The target, a BlaI/MecI/CopY family transcriptional regulator from Verrucomicrobiaceae: MARKKKPEPLSGLSRRETQIMEILFELGEATVGAVTERLPDELSPNGVRTMLMILEGKGRVTRRKEGREFFYKPSTDPAIAGQSALQQVLRVFFDGSLKQALQARFTGEGAAPDAAEIAELEALVREAKKQAKKGEQP

The starting binder, a 118-residue nanobody: QVQLQESGGGLVQAGGSLRLSCAASAAVSDFEFVGWYRQAPGKERAAAAAASSDGNLFAADSVKGRFTISRDNAKNTVYLQMNSLKPEDTAVYYCAARFGDPNDRFYWGQGTQVTVSS

In silico complex, binder last:
């Protein structure tokens, strides 16, 4: 399958647009009122509604109607958006190296991964290794 | 179903003015939202100015005080007045609108080129 070029989920957005998108990713989906409650007192609900429709026009949100209310959600899957944010962190702080990021996570003073989490990570690495081997087959 | 047609683009010197028009095949009094988006070469489309049916207006920081959106219900037309134009305003300008029920989607014009020479 040919790979599509997609814009980064949060790239090309103003600061205000980014704030709104982050709220929507956190909530999953939200009404104008829910977004307004999470924003600083810089925008009225009508201003938030206008911004959400601007983002709809950019293809960054979709909406659905339930009863008399509209619920807005990101057009991009949260997992895909998370992948994009992770790539940016890796690029900026870890020279694009997943190894360096994991070293920082494992040696940091925060909560160390427990045995169950290590086992899950081991399984993911095994699966990734298997997929890389398939991609090398003649 | 709904058609939007932009006009009024062209070449203008920096400091000059242009008025873009967006003629609609549906009543502009029925729009929920109308916006002027622009796309410069190599950049993503961005909103320049917009208006919602509740009277709320938006203008991007880069155009505040210079661009004004308005409408003429009798002519079924939305306008973008662009004053004090800068070379950075060079882009293809698109009219986009949402006309609520039953077609819950955006409609787009084909775009009009605005070129601001220094």
């Amino acid at each position: 399958m040919a790979r599509k070029k997609k814009p980064e989920p949060l790239s090309g957005l103003s600061r205000r647009e980014t704030q709104i998108m982050e709220i929507l990713f956190e909530l999953g989906e939200a009404t104008v009122g829910a977004v307004t409650e999470r924003l600083p007192d810089e925008l009225s609900p009508n201003g938030v509604r206008t911004m959400l429709m601007i983002l709809e026009g950019k293809g960054r949100v979709t909406r659905r109607k339930e009863g008399r209310e509209f619920f807005y959600k990101p057009s991009t899957d949260p997992a895909i958006a998370g992948q994009s944010a992770l790539q940016q962190v890796l690029r900026v702080f870890f020279d694009g190296s997943l190894k360096q990021a994991l070293q920082a996570r494992f040696t940091g003073e925060g909560a160390a991964p427990d045995a169950a989490e290590i086992a899950e990570l081991e399984a993911l690495v095994r699966e990734a290794k298997k997929q890389a081997k398939k991609g090398e087959q003649p | 179903q709904v058609q939007l047609q932009e006009s009024g683009g062209g070449l203008v010197q920096a400091g000059g003015s242009l008025r873009l028009s967006c003629a609609a095949s549906a009543a502009v009094s029925d729009f929920e939202f109308v916006g002027w988006y622009r796309q410069a070469p190599g950049k993503e489309r961005a909103a320049a100015a917009a208006a919602s049916s509740d009277g709320n207006l938006f203008a991007a920081d880069s155009v505040k005080g210079r661009f004004t959106i308005s409408r003429d219900n009798a002519k079924n037309t939305v306008y973008l007045q662009m004053n004090s134009l800068k070379p950075e305003d060079t882009a293809v300008y698109y009219c986009a609108a949402r006309f609520g029920d039953p077609n819950d989607r955006f409609y787009w014009g084909q775009g009009t080129q605005v070129t601001v020479s220094s």

None of these binders was made or tested; all structures and binding effects are predictions. Residues are numbered sequentially along each chain, not by an antibody scheme.

The site centred on a target helix exposing hydrophobic M51, M53 and I54, with polar N46, R49 and T50 toward one end and E56, G57 and K58 toward the other. Neighbouring target strands added R63, K65 and F70, making the surroundings largely positive. The starting nanobody covered the hydrophobic patch with F33, A50, F58 and framework residues, while all three CDR loops brought acidic side chains to the rim.

## Variant 1: F33->Y/A50->M/D101->Y

For F33->Y/A50->M/D101->Y, predicted binding to the target was far lower than for the starting design. F33 in CDR1 had rested against target M53 and I54, A50 in CDR2 against target I54, and D101 in CDR3 had formed a salt bridge with target K65. The variant had no reliable placement on the target. Crowding at the patch and the lost charge pair were both plausible causes.

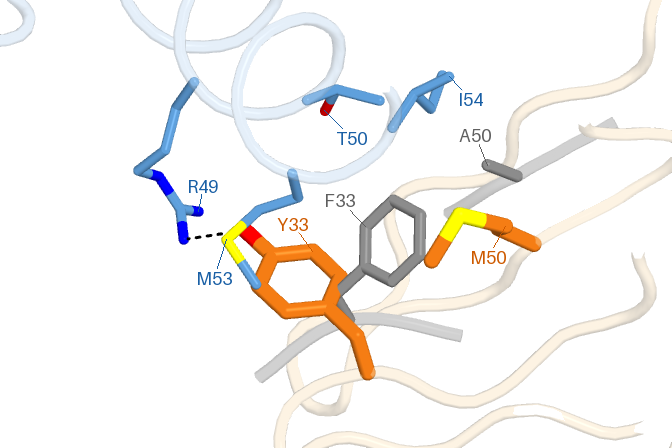
F33->Y and A50->M near target R49, T50, M53 and I54, with old side chains in gray, new ones in orange and target residues in blue. Here and below, any dashes link polar atoms that lie close in one sampled model; the text goes by what most predictions agree on, which may be fewer bonds.

## Variant 2: D54->A

After D54->A, predicted affinity fell far below that of the starting design. This CDR2 aspartate had lain against target N46 and paired with target R49. Alanine has no charge to offer an arginine, and no convincing complex emerged, suggesting that the salt bridge helped anchor the loop.

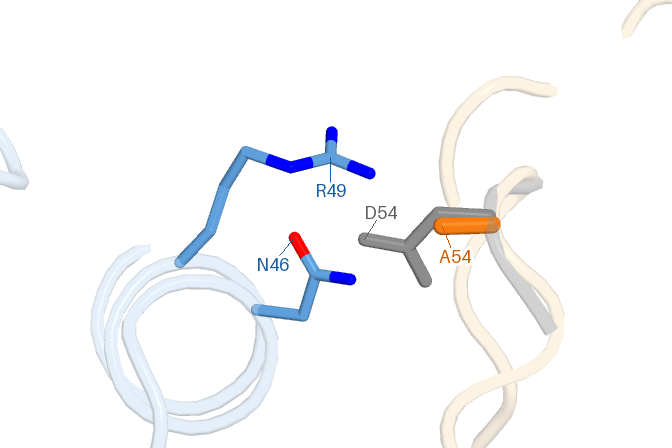
D54->A, overlaid on the earlier design's pose, beside target N46 and R49.

## Variant 3: D104->S

The effect of D104->S was an improvement in predicted target engagement, making this the best design so far. D104 in CDR3 had formed a salt bridge with target R63, whereas serine made no lasting contact with the target. The contacts did not explain the gain, but this charge pair was evidently dispensable. S104 was carried forward.

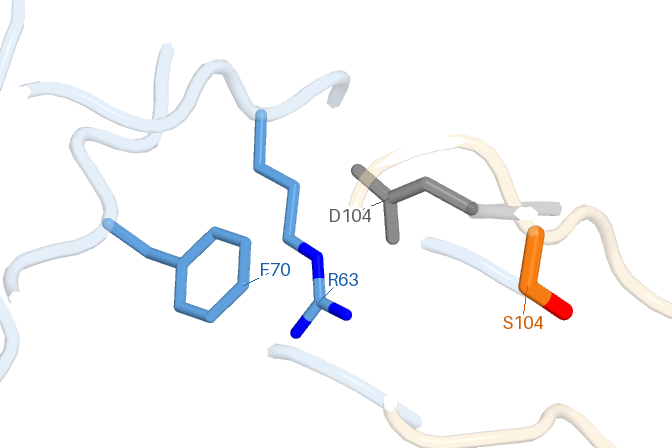
D104->S with target R63 and F70.

## Variant 4: E32->T

For E32->T, modelled binding was much weaker than for the best design so far. From CDR1, E32 had paired with target R49 and R63 while leaning on target M53. Threonine is shorter and neutral, so it probably could not link those arginines, and the variant's position on the target was uncertain.

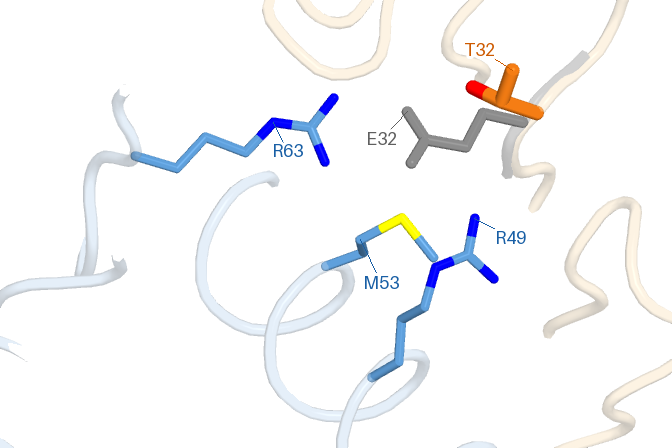
E32->T, overlaid on the earlier pose, among target R49, M53 and R63.

## Variant 5: A50->S/D54->A/G100->N

After A50->S/D54->A/G100->N, computed affinity dropped sharply, with no dependable model of the complex. Serine put a polar group where A50 had met target I54, and asparagine replaced a CDR3 glycine that only grazed target F70. Removing D54's salt bridge to target R49 may have been enough, given variant 2, so little could be learned about the other swaps.

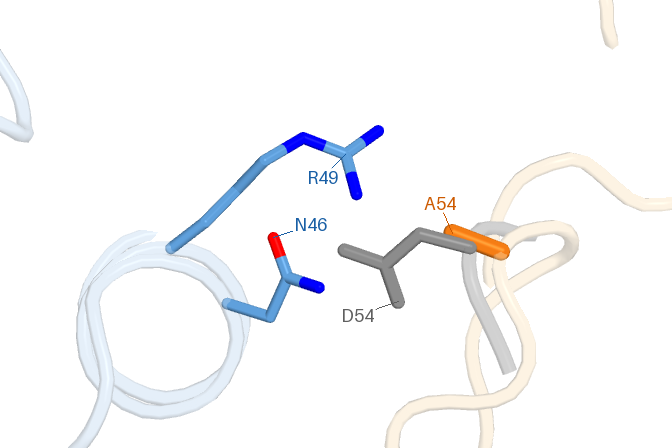
D54->A, placed on the earlier pose, near target N46 and R49.

## Variant 6: F33->E/R98->W/P102->V

Together, F33->E/R98->W/P102->V greatly reduced predicted engagement. F33 had covered target M53 and I54. In CDR3, R98 had paired with target E56, and P102 had rested on target K65. No clear binding mode remained. Putting a charge on the hydrophobic patch and removing a salt bridge could each have been costly.

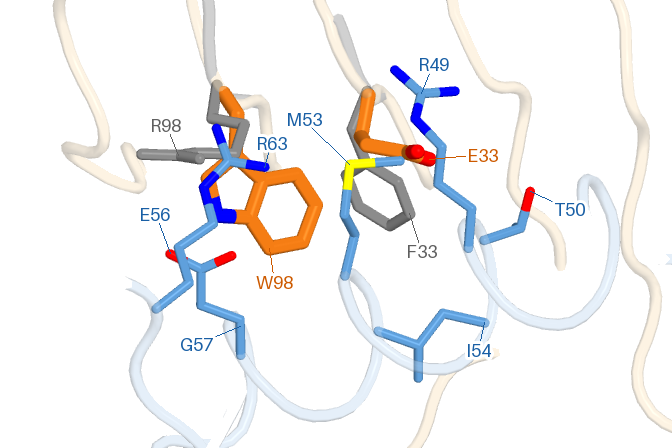
R98->W and F33->E, overlaid on the earlier pose, around target M53, I54, E56 and R63.

## Variant 7: F58->Y

For F58->Y, predicted binding held about steady. Tyrosine at this CDR2 position lay against target M51 and I54 just as phenylalanine had. The shared ring seemed to do the work, with the hydroxyl adding little, and the best design so far kept F58.

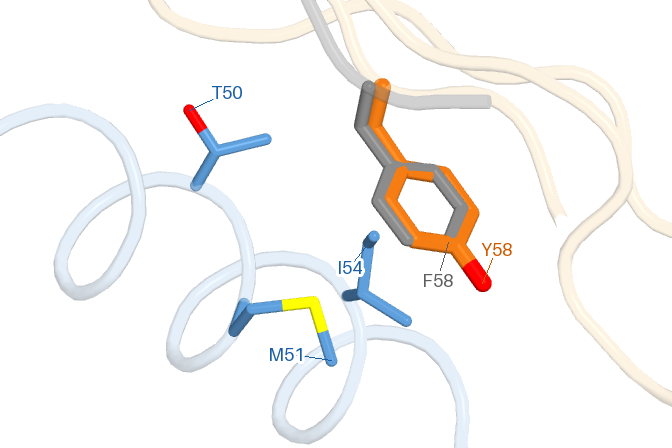
F58->Y beside target T50, M51 and I54.

## Variant 8: F33->Y/F99->W/G100->Y

After F33->Y/F99->W/G100->Y, modelled affinity was far lower. Y33 still sat against target M53 and I54. In CDR3, F99 and G100 had only brushed target R63 and F70, respectively, and their larger replacements found no stable contact. These modest contact changes did not account for so large a drop. A partly buried hydroxyl or a strained loop may have contributed.

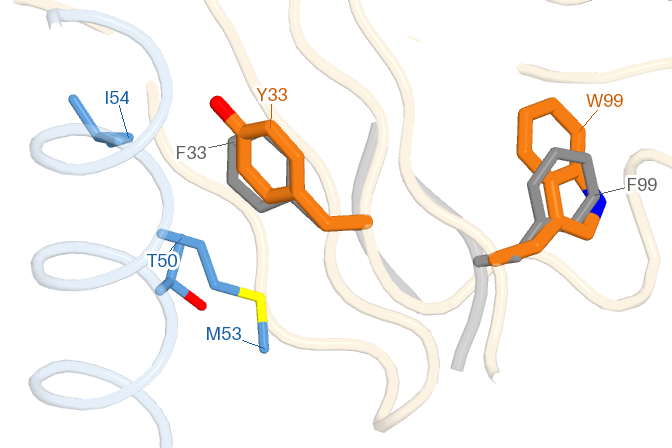
F33->Y and F99->W with target T50, M53 and I54.

## Variant 9: F33->K/S52->I/N56->Q

The effect of F33->K/S52->I/N56->Q was a steep fall in predicted engagement, and the binder could not be placed with confidence. S52 and N56 in CDR2 had hydrogen-bonded to target T50, with N56 also touching target N46. Isoleucine lacks serine's hydroxyl, glutamine moves the amide outward, and lysine put a charge where F33 had met target M53 and I54. Their effects could not be separated.

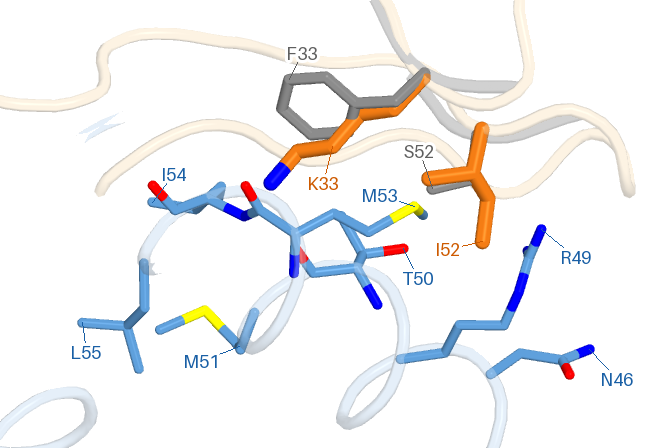
F33->K and S52->I, placed on the earlier pose, near target R49, T50, M53 and I54.

## Variant 10: N56->G

For N56->G, computed binding was roughly unchanged. Glycine gave up the hydrogen bond to target T50 and only skimmed target N46 and T50. Elsewhere, binder D54 gained a backbone hydrogen bond with target N46 and packing against target R49, while binder R98 lost its packing against target R63. The gains may have offset the losses. N56 stayed in the design.

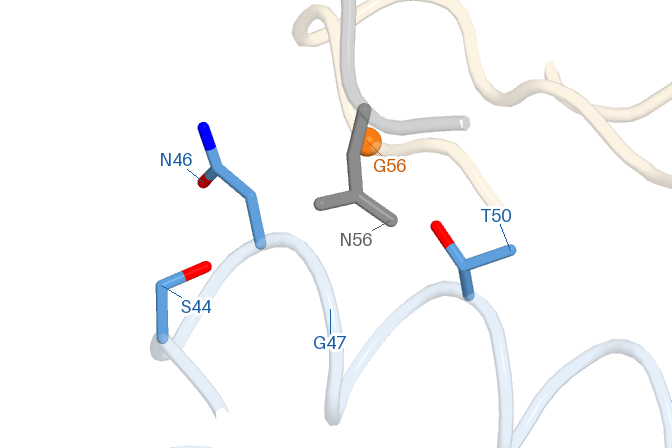
N56->G with target S44, N46, G47 and T50.

## Variant 11: S52->T/S53->D/R98->K

After S52->T/S53->D/R98->K, predicted affinity was higher, and all three swaps joined S104 in the best design so far. T52 kept the hydrogen bond to target T50 and added packing against it, consistent with threonine's extra methyl group. Next door in CDR2, S53 had hardly reached target R49, but D53 formed a salt bridge with it.

K98 preserved the salt bridge to target E56 and traded packing against target R63 for target M53, although its positive charge remained near that arginine. Each change made chemical sense, but none was tried alone, so the credit belonged to the set.

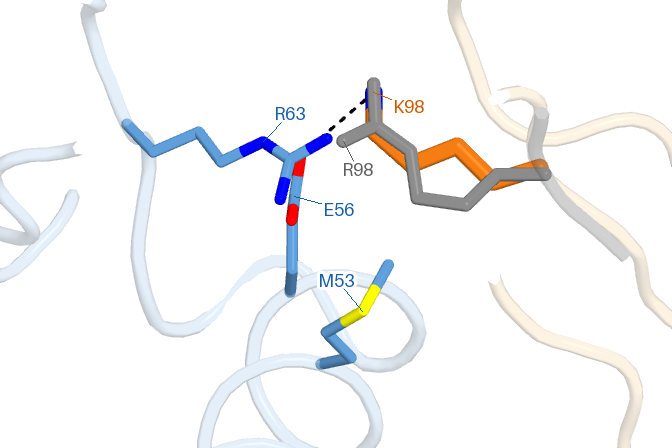
R98->K among target M53, E56 and R63.

## Variant 12: F58->W/F99->Y/F106->L

With F58->W/F99->Y/F106->L, modelled engagement was greatly reduced relative to variant 11, and no trustworthy pose emerged. F58 had covered target M51 and I54, F106 in CDR3 had lain over target E56 and G57, and F99 had only grazed target R63. Tryptophan may have been too bulky, or leucine a poor substitute for a flat ring over the helix's glycine.

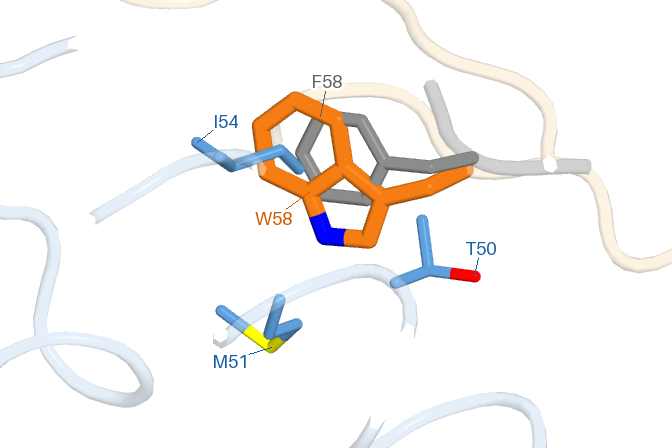
F58->W beside target T50, M51 and I54.

## Variant 13: F58->P/G100->P/P102->L

For F58->P/G100->P/P102->L, predicted binding was much lower. P58 lost the ring's contacts with target M51 and I54, P100 made no persistent contact, and L102 kept target K65 but lost target F70.

The changes spread further. Binder L57 settled onto target T50 and M51, and S104 hydrogen-bonded to target R63. However, T52 lost its hydrogen bond to target T50, and E32 and N56 lost packing against target R49 and N46, respectively. The new prolines may have distorted the loops, compounding the loss of the ring.

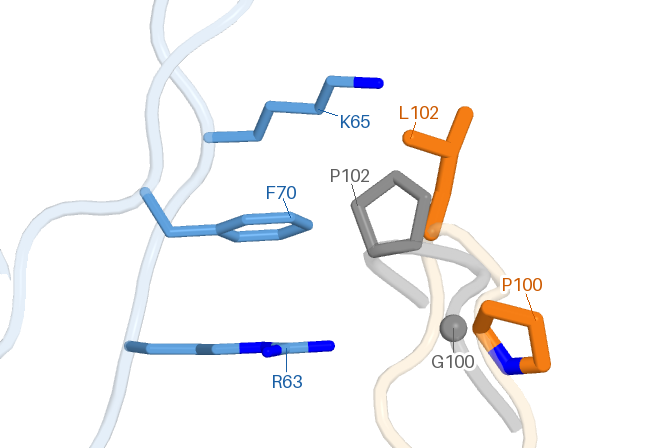
P102->L and G100->P with target R63, K65 and F70.

## Variant 14: A50->I/T52->Y/D101->Y

After A50->I/T52->Y/D101->Y, expected affinity was far lower and the binding mode unresolved. Small A50 and T52 had fitted against target I54 and T50, so larger replacements could have pushed the helix away. By this stage D101 only brushed target R63, making it a less obvious suspect.

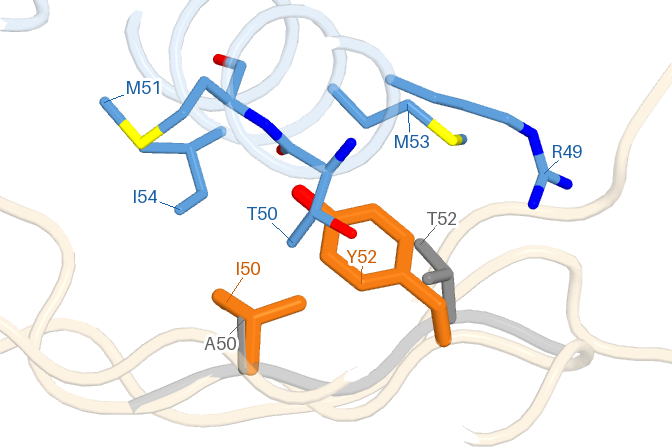
T52->Y and A50->I, overlaid on the earlier pose, near target T50, M51, M53 and I54.

## Variant 15: F33->Y/A50->V/F106->V

The effect of F33->Y/A50->V/F106->V was a large loss of predicted engagement, with no reliable complex to inspect. F33 and A50 had both met target I54, and F106 had covered target E56 and G57. Adding bulk in one place while removing a ring in another may have spoiled the fit along the helix.

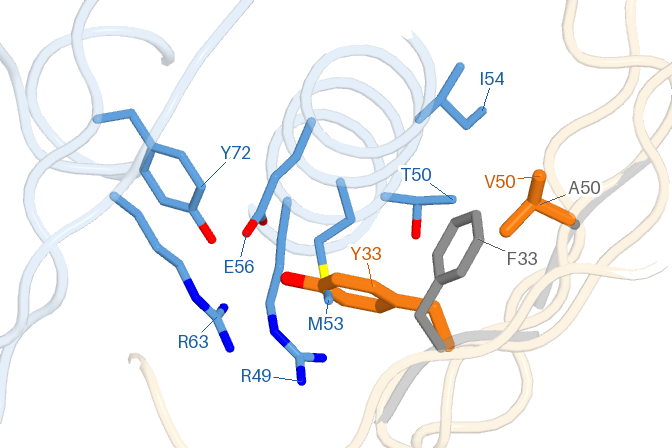
F33->Y and A50->V, placed on the earlier pose, around target T50, M53, I54 and E56.

## What this target wants

The best design overall was variant 11, carrying S52->T/S53->D/R98->K/D104->S and predicted to bind better than the start.

Its sequence: QVQLQESGGGLVQAGGSLRLSCAASAAVSDFEFVGWYRQAPGKERAAAAAATDDGNLFAADSVKGRFTISRDNAKNTVYLQMNSLKPEDTAVYYCAAKFGDPNSRFYWGQGTQVTVSS

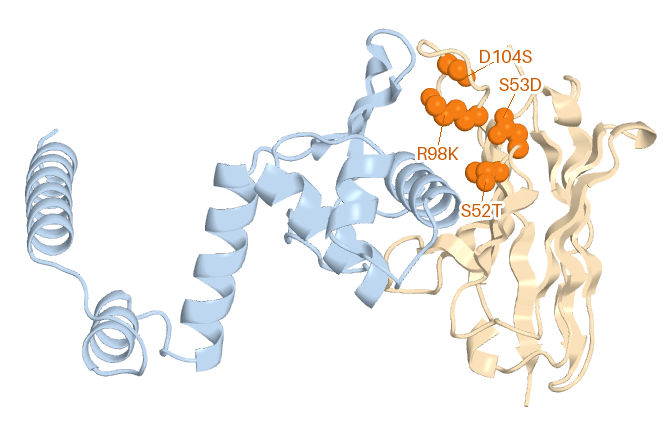
The whole final complex, with the target in pale blue, the binder in pale orange and side chains that differ from the start as orange spheres.

The predictions favored acidic side chains facing target R49. Binder E32, which also reached target R63, and D54 had the clearest support, since replacing either alone was very costly. D53 joined them in an improved combination that included a small hydrogen-bonding T52 against target T50 and a positive K98 against target E56. Not every polar contact mattered: position 104 did better as serine, and N56 could be removed with little change.

Along the helix, the favored design kept aromatic rings at binder positions 33, 58 and 106 and a small alanine at 50, supported by framework Y37, A47 and W108, which were never varied. Position 58 accepted phenylalanine or tyrosine.

The predictions argued against charge or tyrosine at binder position 33, replacing A50, bulky residues at 52, tryptophan or proline at 58, and smaller aliphatic residues at 106. Those swaps appeared only in combinations, so each warning is less certain than the case for keeping E32 and D54.